The target is an adenylyltransferase/cytidyltransferase family protein from Pseudomonas.

Target sequence: MKLNYYSLSAIAHKTLKGDLGYTSGVFDLFHQGHKLYLEKCKTLCDTLIIGVDNDSLVKTNKGEDRPFETIEKRIANVVALGLADEIFIKTGSSEDIFETIRLNKYFVPKNRSIAQRRTLLLERLSIEAIVLPYTEGISITLISQLDS

Starting minibinder sequence: SIEGLEENMLLLITVEVGGRTPKLIVFKVDGKLSVPVVLGQKVVNHVPAKDPKHAAEIVEKAIATAEALKDKSLEEIQEALARYFEEVAEASAN

A model of the two together, with the target as the first chain:
């Protein structure tokens, strides 16, 4: 039996090895696109840190009818992949993370824009922003059927 | 310990059972404890816990269920755990 504690505070006090990569998201209605995206993130860093937006942050950003799944389900799905070296419940902006953890890389899905203010902060902190492909919640099988 | 779990903190409990590695997650959000369980890259279920002692009981029984069924198929163990969590959820609602 092995016990591990995870939180943003715990991450900030750990000595993490190699290139530290960070990504965050809602990860609602978890699907193959989330998995492929996170697999790619993991190949591009030595330690992958994943932030999962808590329910109130999602409601503030996306409206009261979101998320469809609570943080319990969303974070458990991410843990189940086994790709996260560190994971935390994200309650605030990614800017707080950039200033708290000495990151090397910030992964962003292609369908998300990065505000200029964030870009300048990443440059000041020497964090490389890496844009990666992302498939939305329509299954690859369904897309193939429609394409026939 | 589960009693020392702070808001927005996760305790991941990893257990080896019959060549499998079930993961039990205990975490606290909005002052509420819950225990998601993962087996075979699948979230089996999750239930609220009334307090740290109840969360520990849920963890212990989930591990015991997986151990008792270690020779069964992955799907059979997942179904047994899901049934246990349904029972826990019903008891908590009363």
């Amino acid at each position: 039996m092995k016990l591990n504690y995870y939180s943003l505070s715990a991450i900030a006090h750990k000595t993490l090895k190699g290139d530290l990569g960070y990504t965050s998201g809602v990860f609602d209605l978890f699907h193959q696109g989330h998995k492929l995206y996170l697999e790619k993130c993991k190949t591009l860093c030595d330690t992958l840190i994943i932030g999962v937006d808590n329910d109130s942050l999602v409601k503030t950003n996306k409206g009261e009818d979101r998320p469809f799944e609570t943080i319990e389900k969303r974070i458990a799905n991410v843990v189940a992949l086994g790709l996260a070296d560190e994971i935390f419940i994200k309650t605030g902006s990614s800017e707080d993370i950039f200033e708290t953890i000495r990151l090397n890389k910030y992964f962003v899905p292609k369908n998300r824009s990065i505000a200029q203010r964030r870009t300048l902060l990443l440059e000041r902190l020497s964090i490389e922003a890496i844009v990666l492909p992302y498939t939305e919640g329509i299954s690859i099988t369904l897309i193939s059927q429609l394409d026939s | 310990s589960i009693e020392g779990l702070e808001e927005n903190m996760l305790l991941l409990i990893t257990v080896e059972v019959g060549g499998r590695t079930p993961k039990l997650i205990v975490f606290k959000v909005d002052g509420k404890l819950s225990v998601p369980v993962v087996l075979g890259q699948k979230v089996v279920n999750h239930v609220p816990a009334k307090d740290p002692k109840h969360a520990a009981e849920i963890v212990e029984k989930a591990i015991a269920t997986a151990e008792a069924l270690k020779d069964k198929s992955l799907e059979e163990i997942q179904e047994a755990l899901a049934r246990y969590f349904e029972e826990v959820a019903e008891a908590s609602a009363n």

All structures and binding outcomes here are predicted by computation, and none has been measured.

## Design 1: Q41L

Q: The binder's loop residue Q41 rests against target A80. Is the Q41L variant predicted to bind more tightly than the starting design?

A: No; predicted binding is far weaker, and the binder has no reliable placement on the target. Leucine might seem a good partner for alanine, but this loop may need glutamine's polar amide.

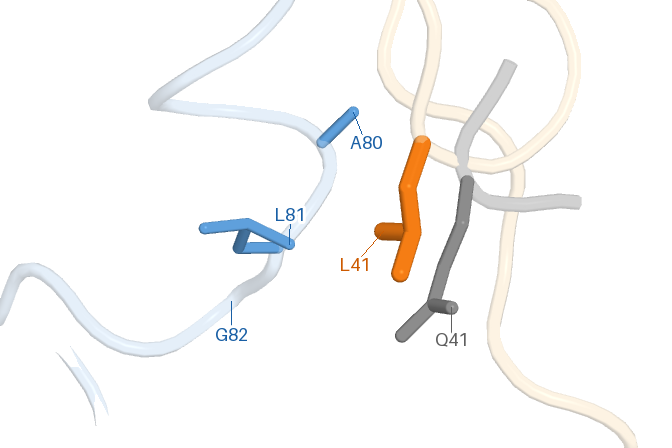
Q41L overlaid on the earlier pose, with the old side chain gray, the new one orange and target A80, L81 and G82 blue. Throughout, dashed lines are the polar contacts of just the one model drawn; the text counts only contacts that most of the models share.

## Design 2: I13T

Q: I13, in the binder's first strand, touches target M1 and L3. Say we engineer in I13T: gain, loss, or no real change in predicted binding?

A: A large predicted loss, with no convincing complex. Threonine keeps the branched shape that suits a strand, but it is smaller and polar, so it probably covers these hydrophobic target residues poorly.

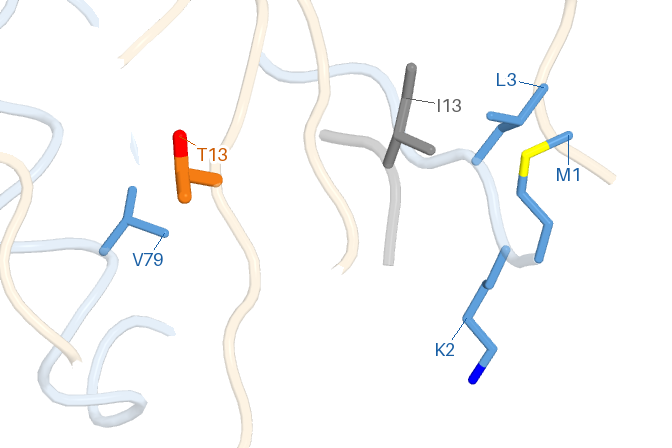
I13T overlaid on the earlier pose, with target M1, K2, L3 and V79.

## Design 3: K23Y

Q: K23, in the binder's second strand, only grazes target V79 and G82. Before I order K23Y, is it expected to hurt binding?

A: Yes, predicted binding suffers badly, and the docking becomes uncertain. Lysine's faint contacts do not explain this, though the lost charge or the ring's bulk could matter.

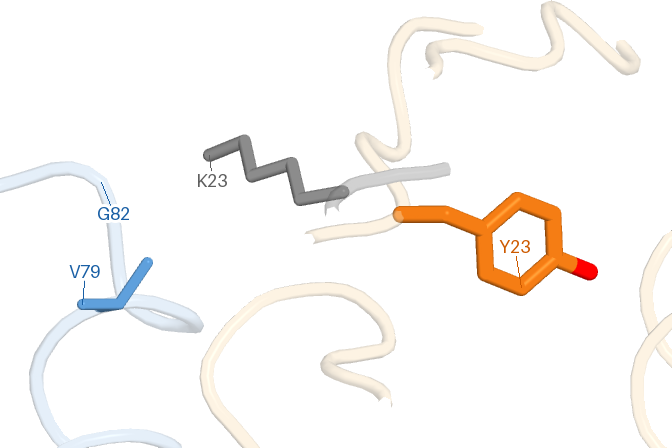
K23Y overlaid on the earlier pose, with target V79 and G82.

## Design 4: L11F

Q: L11, in the binder's first strand, lies against target L3 and Y5. Is the L11F variant predicted to bind more tightly than the best design so far?

A: No; computed binding is much weaker, with no dependable arrangement of the chains. Phenylalanine is also hydrophobic, so the likely problem is fitting a larger, rigid ring beside those residues.

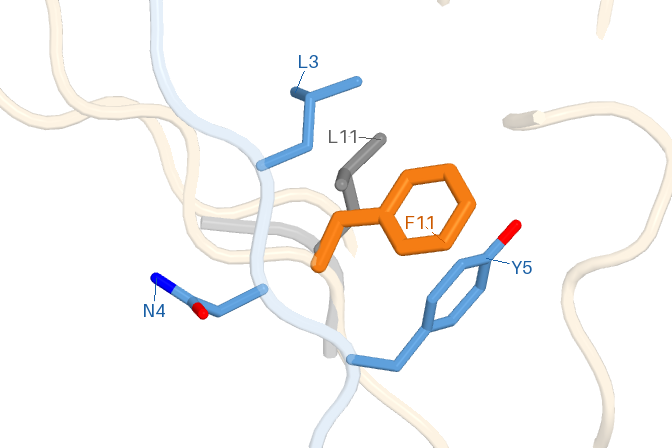
L11F with target L3, N4 and Y5.

## Design 5: I25L

Q: I25, in the binder's second strand, meets A76 and V79 on a target helix. Say we make I25L: gain, loss, or no real change?

A: No real change in predicted binding. Leucine touches the same residues, although binder V38 loses contact with target A76. Similar size and hydrophobicity probably make the swap tolerable. It is not carried forward.

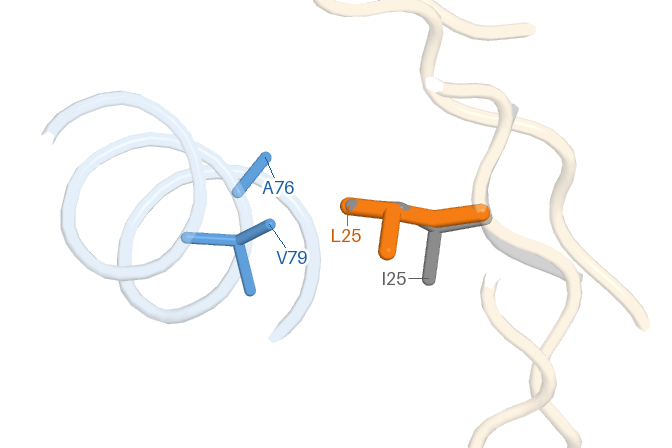
I25L with target A76 and V79.

## Design 6: V29L

Q: V29, also in the binder's second strand, contacts target I71. Before V29L goes on the order sheet, is it predicted to hurt binding?

A: Yes, modelled binding suffers greatly, and no clear binding mode emerges. Leucine reaches farther and favors strands less than valine does, so it may crowd the site or unsettle the strand.

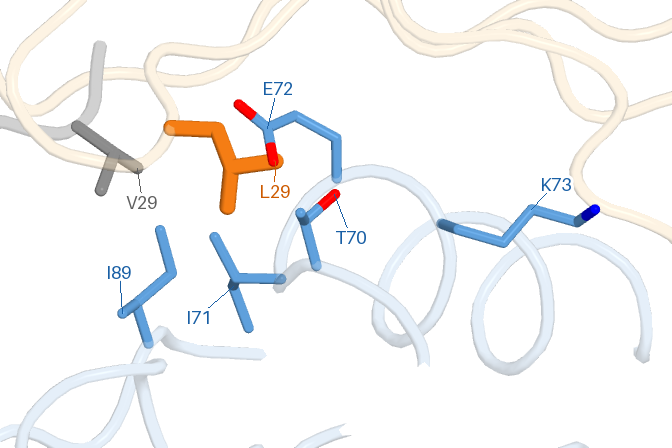
V29L overlaid on the earlier pose, with target T70, I71, E72, K73 and I89.

## Design 7: L69N

Q: L69, in the binder's first helix, makes no lasting contact with the target. Is the L69N variant expected to bind more tightly than the best design so far?

A: Yes, it is predicted to bind more tightly, and L69N is carried forward. Asparagine makes no lasting target contact either, while binder F27 loses its contact with target I75. The contacts do not explain the gain, which may arise indirectly through the binder's fold.

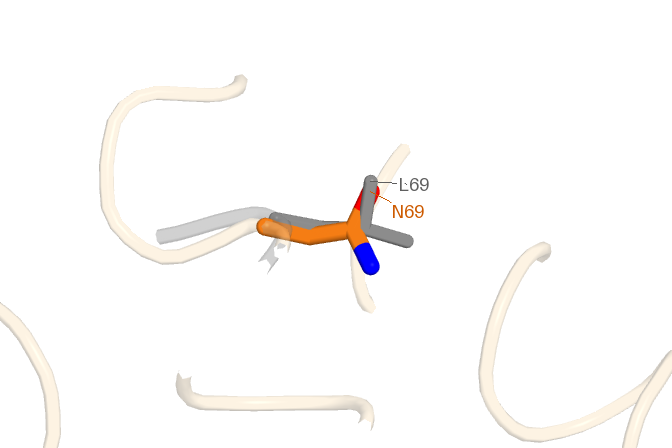
L69N, with no target residue near enough to draw.

## Design 8: L10F

Q: L10, in the binder's first strand, forms a backbone hydrogen bond with target Y6 and touches target I75 and I89. Say we add L10F: gain, loss, or no real change?

A: A predicted loss against the L69N design. Phenylalanine keeps those interactions and adds packing against target Y6 and I87. Elsewhere, binder N8, L11 and F27 gain contacts with target T91, N4 and I75, respectively. However, F27 leaves target I71, and binder S34 loses its hydrogen bond and packing with target E72. The ring may shift the sheet into a poorer overall fit.

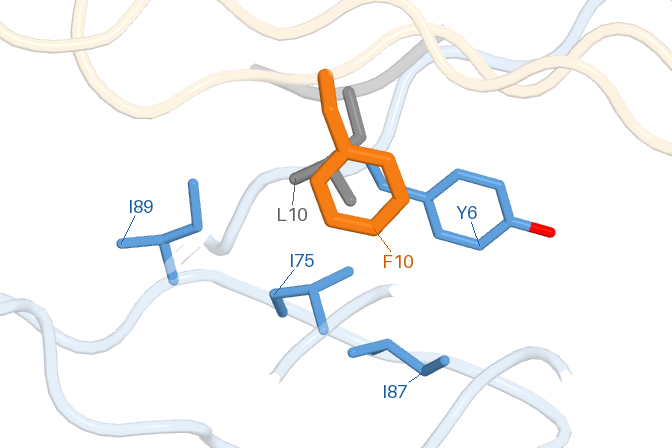
L10F with target Y6, I75, I87 and I89.

## Design 9: L12E

Q: L12, in the binder's first strand, pairs its backbone with target N4 and leans on target Y6. Before I order L12E, is it expected to hurt binding?

A: Yes, predicted binding drops sharply, leaving the binder's position unresolved. Glutamate could make the same backbone bond, so the likely cost is placing a charge on a largely nonpolar surface.

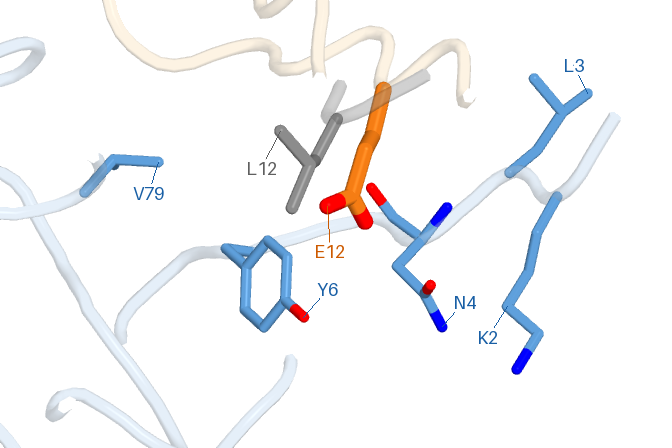
L12E overlaid on the earlier pose, with target K2, L3, N4, Y6 and V79.

## Design 10: N8F

Q: N8, early in the binder's first strand, touches target I89. Is the N8F variant predicted to bind more tightly than the best design so far?

A: No; modelled binding is far weaker, with no trustworthy complex. Despite the hydrophobic neighbor, the ring may be too large, or asparagine may help shape the backbone here.

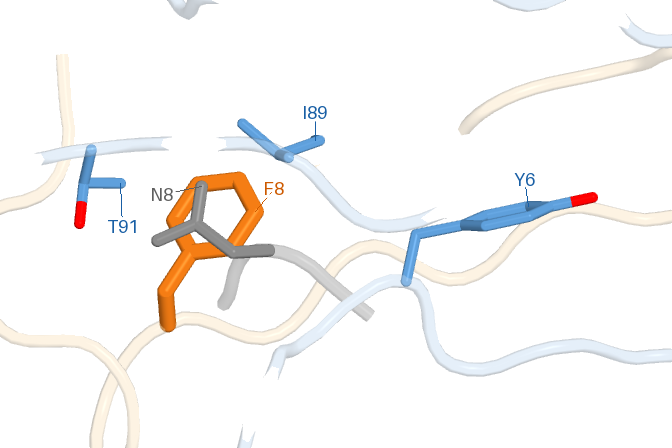
N8F with target Y6, I89 and T91.

## Design 11: L12K

Q: Binder L12 still bonds to the backbone of target N4 and rests on target Y6. Say we introduce L12K: gain, loss, or no real change?

A: A large predicted loss, and the binder cannot be placed with confidence. Both charges fare badly here, which suggests that the position needs a hydrophobic side chain.

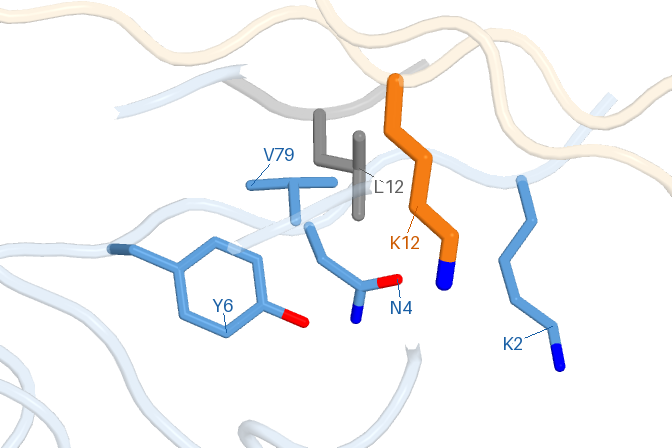
L12K overlaid on the earlier pose, with target K2, N4, Y6 and V79.

## Design 12: T14I

Q: T14, in the binder's first strand, shares a backbone hydrogen bond with target K2. Before T14I goes on the order sheet, is it predicted to hurt binding?

A: Yes, computed binding suffers severely, with no well-defined docking. The backbone bond does not explain this, since isoleucine could also form it. Threonine's hydroxyl or smaller size may matter.

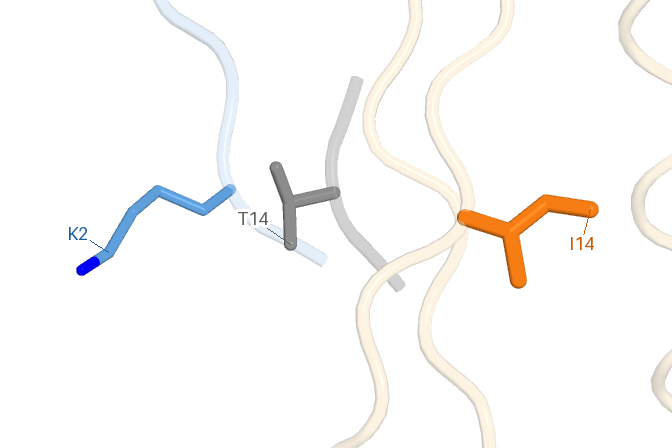
T14I overlaid on the earlier pose, with target K2.

## Design 13: M9I

Q: M9, in the binder's first strand, lies against target Y5 and S7. Is the M9I variant expected to bind more tightly than the best design so far?

A: No; predicted binding is much weaker, and the interface becomes uncertain. Flexible methionine may drape over the tyrosine in a way that shorter, branched isoleucine cannot.

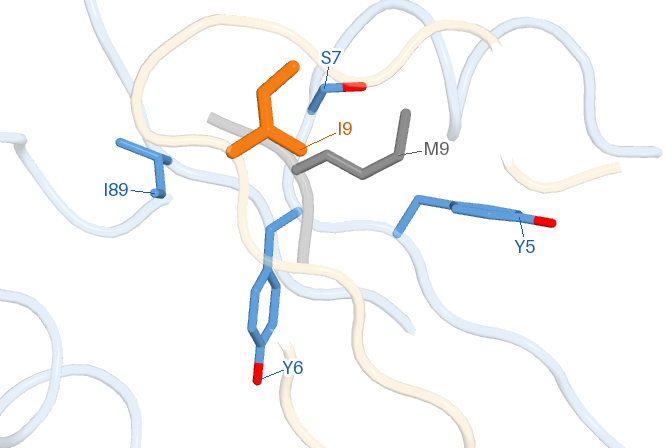
M9I with target Y5, Y6, S7 and I89.

## Design 14: P36V

Q: P36, in the binder's third strand, touches target E72. Say we engineer in P36V: gain, loss, or no real change?

A: A large predicted gain, so P36V is carried forward with L69N. Valine sits against target A76 instead. Binder L10, L12 and F27 gain packing with target Y6, V79 and I75, respectively. Meanwhile, L10 leaves target I89, F27 leaves target I71, and binder S34 loses its hydrogen bond to target E72. Proline lacks a backbone NH and tends to distort strands, so valine probably makes the sheet more regular and seats it better on the target helix.

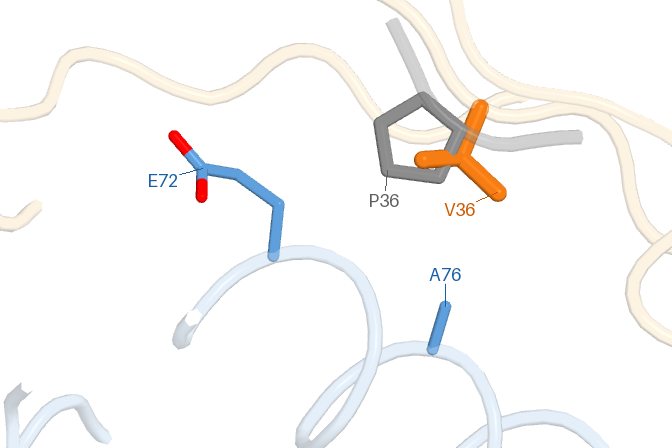
P36V with target E72 and A76.

## Design 15: L10K

Q: Binder L10 now touches target Y6 and I75 and keeps its backbone bond with Y6. Before I order L10K, is it expected to hurt binding?

A: Yes, predicted binding falls far below that of the best design so far, with no credible placement. Lysine probably brings a charge into a hydrophobic patch that cannot compensate for it.

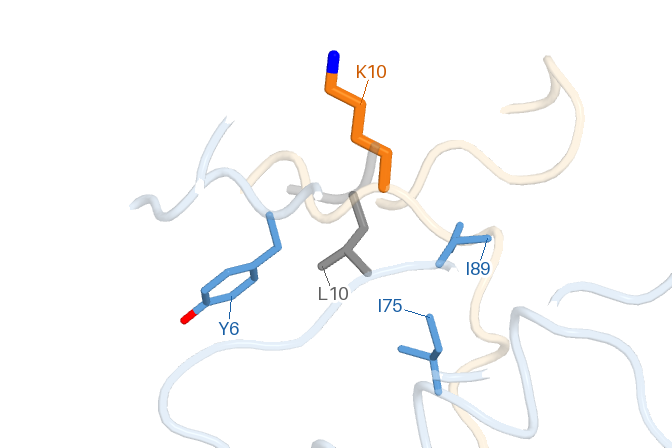
L10K overlaid on the earlier pose, with target Y6, I75 and I89.

## What the target wants

The best design overall is L69N/P36V, which has a confidently modelled interface and is predicted to bind far better than the start.

Final sequence: SIEGLEENMLLLITVEVGGRTPKLIVFKVDGKLSVVVVLGQKVVNHVPAKDPKHAAEIVEKAIATAEANKDKSLEEIQEALARYFEEVAEASAN

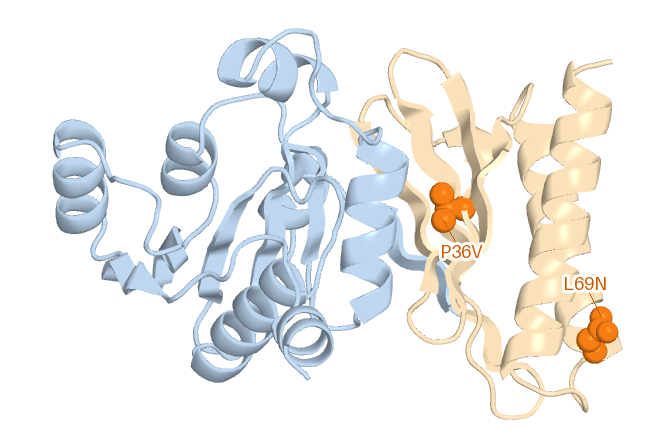
The final complex, with the target pale blue, the binder pale orange and the side chains changed by L69N/P36V as orange spheres.

The predictions favor a first strand whose L10, L12 and T14 pair backbones with target Y6, N4 and K2. Binder M9, L11 and I13 cover the surface around target M1, L3 and Y5, while binder L10 and L12 reach target Y6, I75 and V79. Positions 9 to 13 appear to need hydrophobic side chains of the existing shapes, flanked by small polar residues at 8 and 14.

Against the target helix, the predictions favor a largely nonpolar sheet, with isoleucine or leucine at binder position 25, valine at 29 and, notably, valine over proline at 36. Binder F27, V38, V43 and H46 also touch this helix, but their preferences are untested. Away from the interface, asparagine is favored over leucine at 69 for unclear reasons.

In the binder, the predictions argue against charges at 10 or 12, phenylalanine at 8, 10 or 11, and the mutations Q41L and K23Y. Even modest mutations such as M9I, I13T, T14I and V29L carry large predicted costs.